# Side-chain requirements of a nanobody against a YdhG-like protein

A binder that covers exposed hydrophobic groups must also compensate the neighbouring charges and backbone amides for the water it displaces. The site considered here, on a YdhG-like domain-containing protein from Hyphomicrobiales, poses this problem with a tryptophan-bearing loop set among arginines and lysines. All structures and binding effects described below are computed, and none is measured.

Target sequence: MSRFDRDLDDLLARRPPGVATMSRALIATLRDIRPDLDATVRLGWGSVNFTHPRLGYLCCVYPGKEHAALVFADGRLLDHPRLVDDDKVKRVRWIPFAPGEAIPVDDIAILLAEAIALRS

Starting nanobody (VHH) sequence: EVQLVESGGGLVQPGRSLTLSCAASGFTIEDYGMGWYRQAPGKQRELVAAIHDEGPEYIDSVRGRFTISRDNAKNSIYLQMNSLRPEDTALYYCARLLAGFENNLEDTDWGQGTQVTVSS

In silico complex, binder last:
């Protein structure tokens, strides 16, 4: 069992099973779309962070209490109808996913490509 | 409104200990990651310790000497700093850690900070 797998189990242990399942599905989706991104469990932040080897931290999967969120560091500069904020943050945006919700793989691939292009 | 109030700083000799406290209001700390940052003169503010439900993270230079803890009933976090060194001299800030906000100091809610000075 890898360090990543152990830390991921720890991160998800206290989340509702539906949120844990959705979080794993989002992580798998991101890894499939962009296997070149480094995935790291950040227990202090409560997230799985995806880092480009040259461009740095791009996005994370955040297992919340009711939703798993796909969070974009430069989300303000991205355009998708599902990106939300909390009226307070200047830059970060996220897409919340309810348990069992379909994952829009093509939309996520486009968002990741745009996030990378913004930093290139 | 989010408020963070740090206390417990002071002037101490090398090798001594201090306990920093941070009282939070406007949110429930149990729902978030929490962290201690420090900023030495002329340096960037850096995260030194973080805690979430799954437990703590530390930077290498403080591991084994500093212990972060939280008391959900008092809505507070603490930093026990043992074996203090002159290089630990800094203004110490408490912060709420939001997923996606790593390296985003602009959108981070800060307290006023509490000064720790380690000198002979």
């Amino acid at each position: 069992m890898s360090r990543f797998d152990r830390d991921l189990d720890d991160l998800l242990a206290r989340r509702p099973p539906g949120v844990a399942t959705m979080s794993r599905a989002l992580i798998a989706t991101l890894r499939d779309i962009r296997p070149d991104l480094d995935a790291t469990v950040r227990l202090g932040w409560g997230s799985v962070n995806f880092t480009h080897p040259r461009l740095g931290y791009l996005c994370c999967v955040y297992p919340g209490k009711e939703h798993a969120a796909l969070v974009f560091a430069d989300g303000r500069l991205l355009d998708h109808p599902r990106l939300v904020d909390d009226d307070k943050v200047k830059r970060v945006r996220w897409i919340p996913f309810a348990p069992g919700e379909a994952i829009p793989v093509d939309d996520i691939a486009i968002l990741l490509a745009e996030a990378i292009a913004l930093r290139s | 409104e989010v408020q963070l109030v740090e206390s417990g700083g002071g002037l101490v000799q090398p090798g001594r200990s201090l306990t920093l406290s941070c009282a939070a209001s406007g949110f429930t700390i149990e729902d978030y990651g929490m962290g201690w940052y420090r900023q030495a003169p002329g340096k960037q503010r850096e995260l030194v310790a973080a805690i979430h439900d799954e437990g703590p993270e530390y930077i290498d230079s403080v591991r084994g000497r500093f212990t972060i803890s939280r008391d959900n009933a008092k809505n507070s976090i603490y930093l026990q700093m043992n074996s203090l060194r002159p290089e630990d001299t800094a203004l110490y800030y408490c912060a709420r850690l939001l997923a996606g906000f790593e390296n985003n100091l602009e959108d981070t809610d800060w307290g006023q900070g509490t000064q720790v000075t380690v000198s002979s």

Numbering is sequential along each chain and follows no antibody scheme. The nanobody engages the target mainly through its second and third complementarity-determining regions, CDR2 and CDR3. Every mutation is in the binder, and each variant is compared with the parent sequence, meaning the best design up to that point.

## Around the target's tryptophan loop

E54K+L97R alters E54 in CDR2, which lies against target D10 and L43, and L97 in CDR3, which covers target G44 and W45. Predicted binding is weaker, and the parent sequence is kept. The variant has no reliable modelled placement. Added positive charge near a basic surface and lost hydrophobic contact are both plausible causes, but the mutations cannot be judged separately.

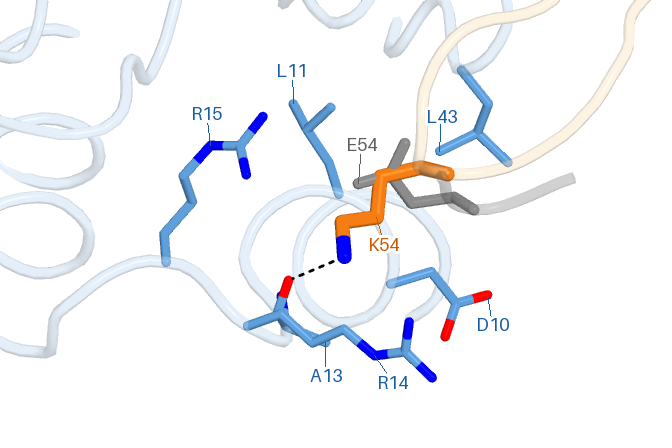
E54K is shown with the old side chain in gray, the new one in orange, and target residues including D10, R14, R15 and L43 in blue. The close-ups each come from a single predicted structure, whose polar contacts are dashed; the text counts only contacts that most of the models share.

G33A adds a methyl group in CDR1, where glycine only grazes target G44. The modelled interface improves, and A33 enters the parent sequence. The alanine rests on target W45, probably filling a small gap beside the ring. Binder H52, E57 and D107 gain packing with target W45, R42 and R91, respectively, while binder A99 loses contact with target Y62.

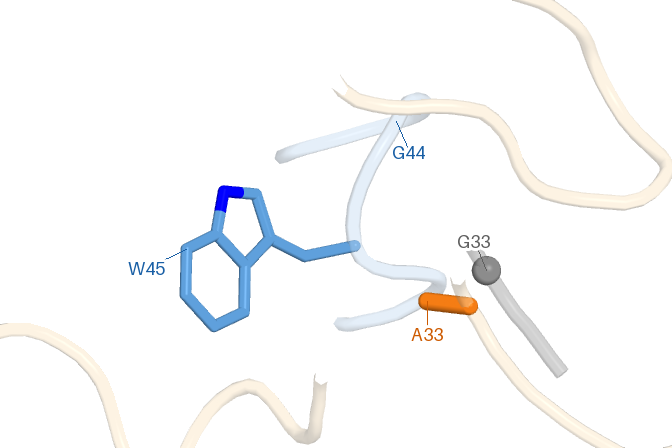
G33A is shown beside target G44 and W45.

## CDR3 and the target's loops and strands

D107M replaces an aspartate that lies along target V89, K90 and R91 and hydrogen-bonds to the backbone from K90 to V92. By the model, this variant is far less likely to bind. Its contacts cannot be assigned, but methionine presumably cannot replace the carboxylate as an acceptor for backbone amides.

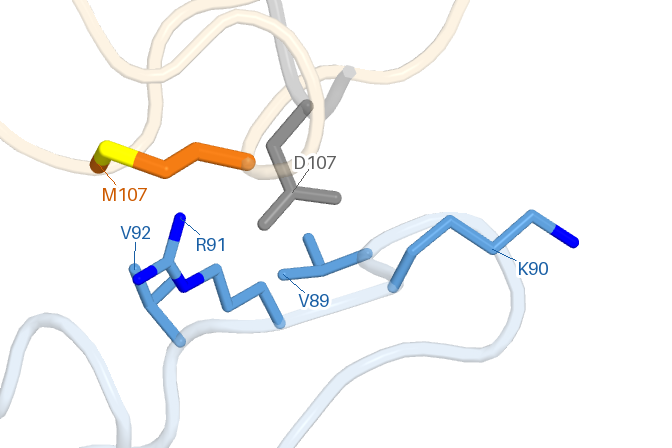
D107M is shown with target V89, K90, R91 and V92.

F101Y adds a hydroxyl to a ring that meets target V89 and V92 in the starting model but only brushes target W45 in the current parent. Predicted binding is much weaker. No dependable complex emerges, and the sparse parent contacts do not explain the loss. The longer side chain may not fit.

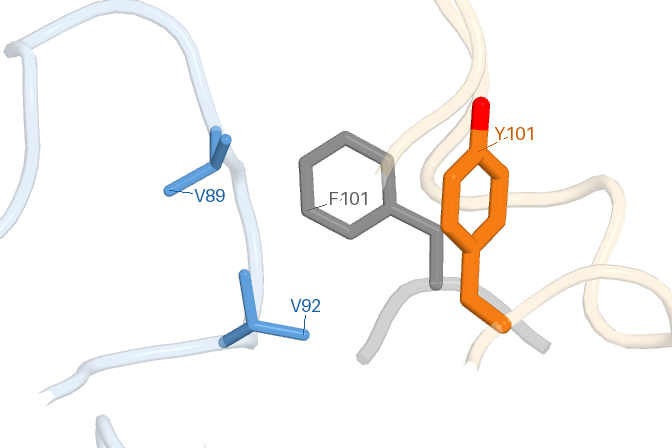
F101Y is shown near target V89 and V92.

G100L places a branched side chain on a glycine in marginal contact with target Y57 and C60. The modelled interface deteriorates sharply, leaving the binder's position uncertain. Leucine may crowd the target surface, or the loop may need backbone angles that glycine adopts most easily.

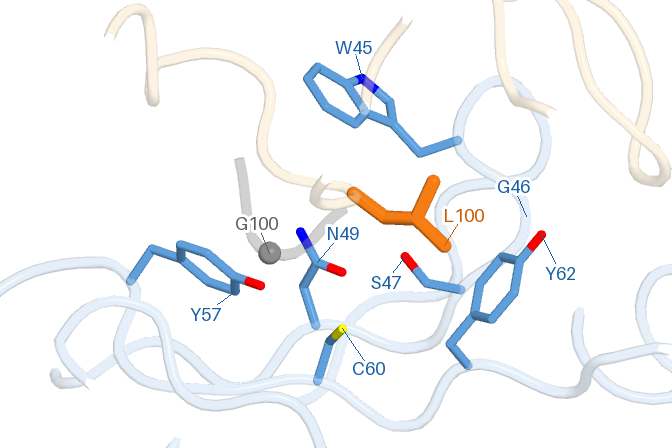
G100L is overlaid on the parent's pose, among target residues including W45, N49, Y57, C60 and Y62.

## Binder positions facing target W45

A33R exchanges the methyl group resting on target W45 for a long cationic side chain. Binding becomes far less likely in the model, which finds no convincing arrangement of the pair. Taken with G33A, this suggests a space that accommodates a methyl group but not arginine's bulk or charge.

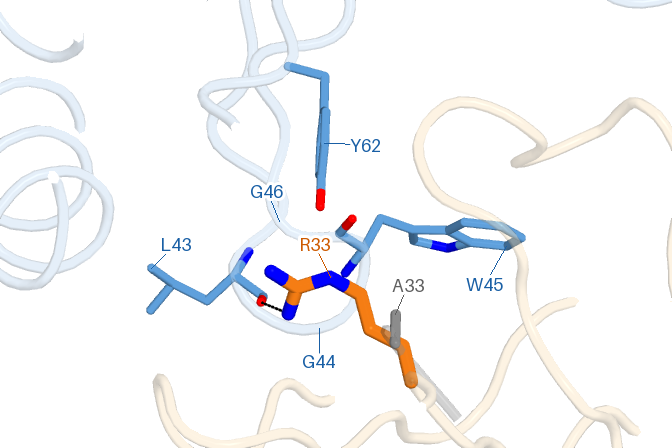
A33R is shown with target L43, G44, W45, G46 and Y62.

A50H+L97V changes A50, which contacts target G44 and W45, together with L97, which also leans on that tryptophan. Predicted binding weakens greatly, and the new contacts are unresolved. Histidine could overfill one side of the ring and valine fall short on another, although neither effect is isolated.

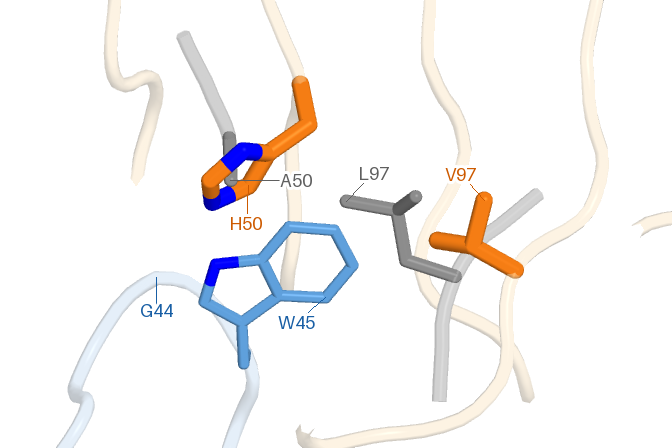
A50H+L97V is shown around target G44 and W45.

## CDR3 glutamates and target arginines

E106W substitutes an indole for the glutamate that forms a salt bridge with target R76. The modelled interface deteriorates severely. No trustworthy geometry is obtained, and either the lost charge pair or the added bulk could be responsible.

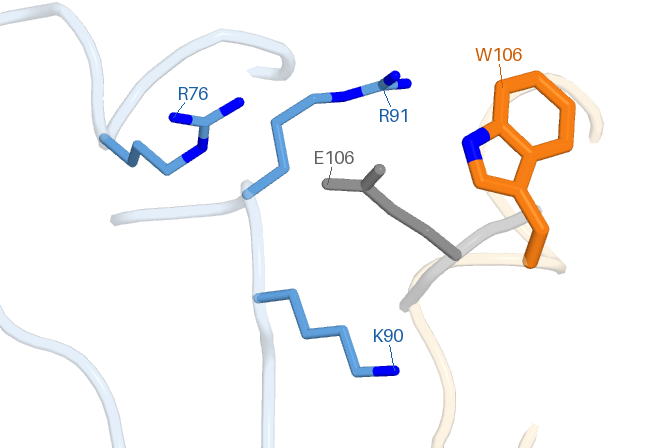
E106W is shown with target R76, K90 and R91.

E106Y replaces the same partner of target R76 with a smaller aromatic residue bearing a hydroxyl. This variant is also much less likely to bind, by the model, and has no settled orientation. Both substitutions remove the negative charge, which points to the salt bridge without excluding a steric effect.

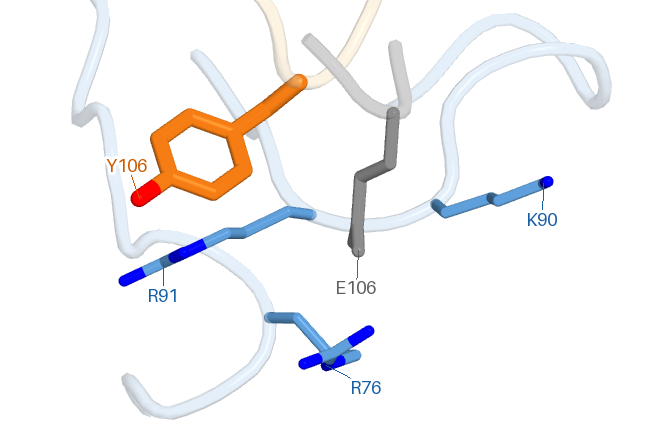
E106Y is superimposed on the parent's pose beside target R76, K90 and R91.

E102M alters a glutamate that pairs with target R42 and lies against target W45. Predicted binding is far weaker, with no well-defined complex. Methionine could in principle still touch the tryptophan, so the missing carboxylate is the likelier cause.

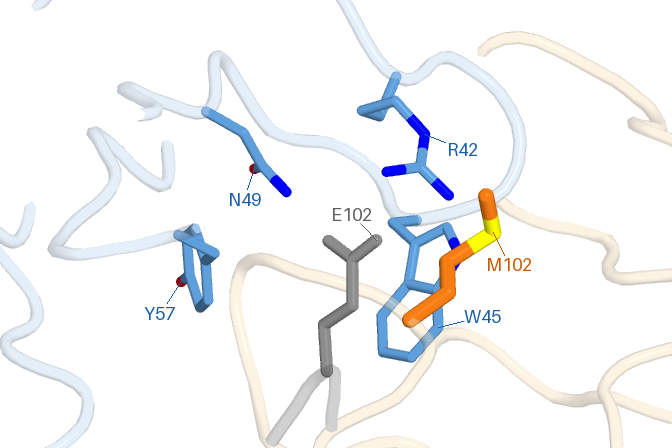
E102M is laid onto the parent's pose with target R42, W45, N49 and Y57.

## Along the backbone of the target's loops

I51H introduces an imidazole at a CDR2 position that scarcely reaches target G44. The model rates binding much less likely and cannot place the variant reliably. So slight a contact does not explain the result; isoleucine may instead support CDR2 from within the nanobody.

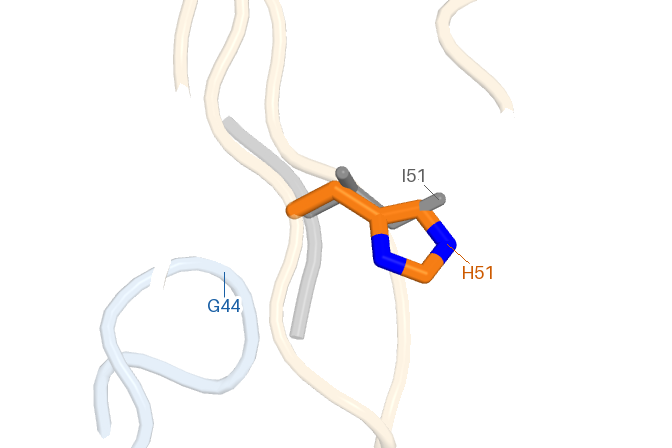
I51H is shown next to target G44.

D107I puts a branched hydrocarbon in place of the aspartate that hydrogen-bonds to the backbone of target K90, R91 and V92. A large deterioration of the modelled interface follows, and the new contacts remain undefined. As with methionine, the likely cost is leaving backbone amides without an acceptor.

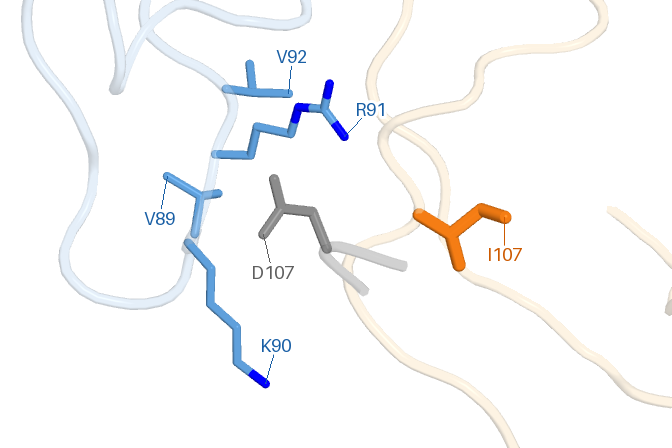
D107I is overlaid on the parent's pose along target V89, K90, R91 and V92.

P56A removes a CDR2 proline that makes only glancing contact with target G44. Predicted binding is stronger, and A56 joins A33 in the parent sequence. Alanine touches target G44 just as lightly, and binder E54 loses its packing against target L11, so the contacts do not account for the gain. Releasing proline's backbone constraint may let the loop settle more favorably.

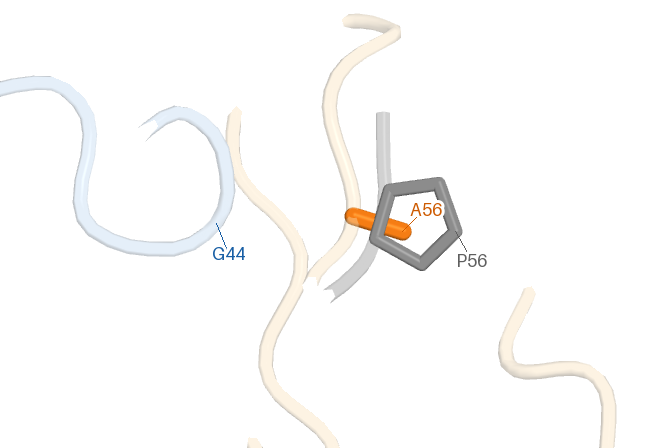
P56A is shown near target G44.

## CDR2 and CDR3 around target R42 and its neighbours

E102L puts leucine where glutamate bridges to target R42 and contacts target W45. The variant is far less likely to bind, by the model, and yields no credible bound structure. Together with E102M, this suggests that hydrophobic contact cannot substitute for the charge pair.

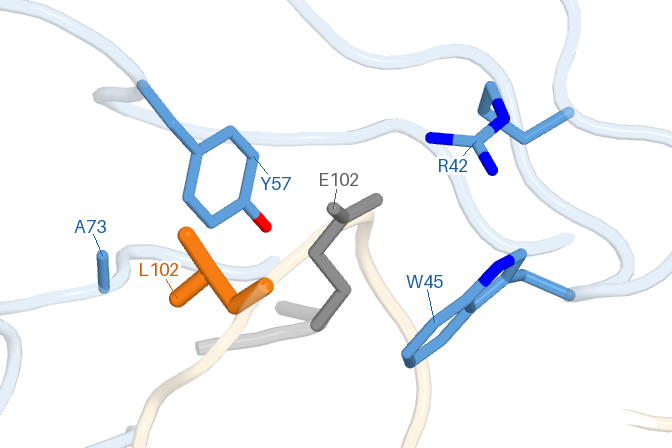
E102L is shown with target R42, W45, Y57 and A73.

I51P changes a residue whose main chain, in the current parent, hydrogen-bonds to that of target G44. Predicted binding drops steeply, and the bound geometry is uncertain. Proline lacks an amide hydrogen and restricts the backbone, so it may distort this segment. The histidine result is likewise consistent with a structural role for isoleucine.

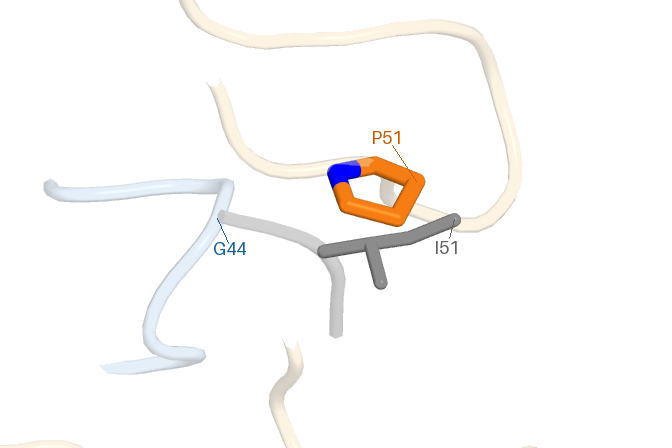
I51P is shown opposite target G44.

F101N substitutes a small polar amide for the phenyl ring, which now sits against target Y57 and A73. The modelled interface improves, and the parent sequence acquires N101. Asparagine keeps the contact with target Y57 but not with A73. Given the tyrosine result, this position seems to favor reduced bulk more than polarity alone.

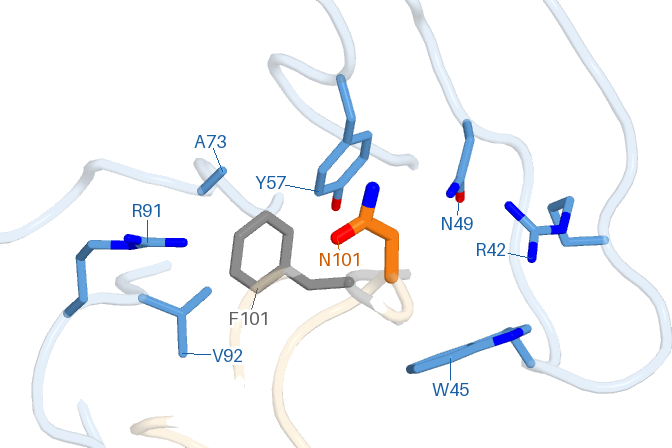
F101N is shown among target residues including R42, W45, N49, Y57 and A73.

E57F replaces a binder glutamate that lies against target R42 and G44, forming a salt bridge with the former and a hydrogen bond to the backbone of the latter. Predicted binding is much weaker. The model gives no secure placement, probably because a phenyl ring can supply neither polar interaction.

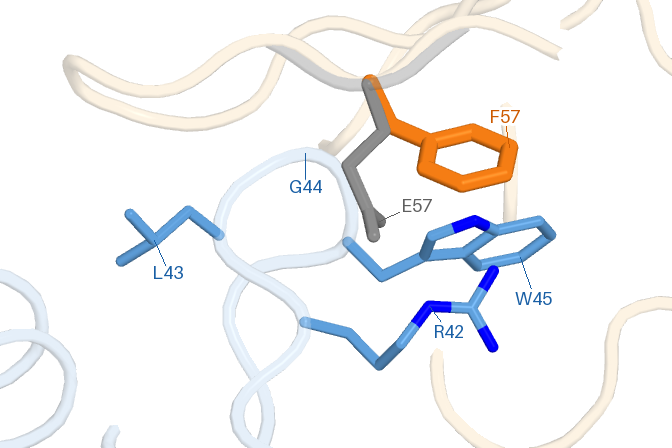
E57F is superimposed on the parent's pose with target R42, L43, G44 and W45.

G55Y+L98P changes a CDR2 glycine that skims target L43 and G44, and a CDR3 leucine that contacts target V89. By the model, this variant is more likely to bind, and both mutations are retained. Y55 lies against target D10 and L43, whereas P98 only grazes target W45. Binder A99 gains packing with target Y62 and V71. Target G44 loses its contact with binder A50 and its backbone hydrogen bond with binder I51, and binder H52 no longer hydrogen-bonds to target Y62. Tyrosine may add useful buried surface and proline may shape CDR3, but neither can be credited alone.

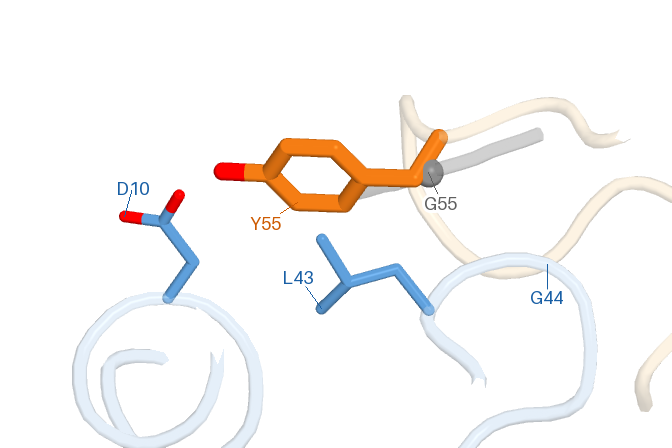
G55Y is shown with target D10, L43 and G44.

## The interface as a whole

The best design overall is G33A+G55Y+P56A+L98P+F101N. Its predicted binding is far stronger than that of the starting sequence, and its interface is modelled with confidence.

Final sequence: EVQLVESGGGLVQPGRSLTLSCAASGFTIEDYAMGWYRQAPGKQRELVAAIHDEYAEYIDSVRGRFTISRDNAKNSIYLQMNSLRPEDTALYYCARLPAGNENNLEDTDWGQGTQVTVSS

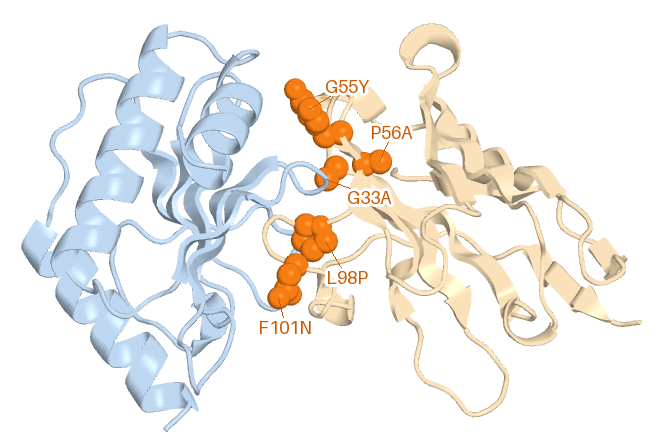
The whole final complex is shown with the target in pale blue, the binder in pale orange, and side chains that differ from the start as orange spheres.

The predictions favor a binder that meets this basic surface with carboxylates. Binder E57 and E102 pair with target R42, binder E106 pairs with target R76, and binder D107 holds the target backbone from K90 to V92. Every hydrophobic or aromatic replacement tried at these positions greatly weakens predicted binding. Binder D31, D53 and E54 add salt bridges to target K65, R15 and R14, respectively, although their individual contributions are untested. Binder R96 remains near target K88, a possible source of repulsion.

Around target W45, the predictions favor close packing by binder A33, L47, A50, H52 and L97, with alanine preferred to both glycine and arginine at position 33. Elsewhere in the binder they favor isoleucine at 51, alanine at 56, glycine at 100, a compact asparagine at 101, and Y55 together with P98. They argue against removing the central carboxylates, disturbing I51, or adding large side chains at 33, 100 and 101.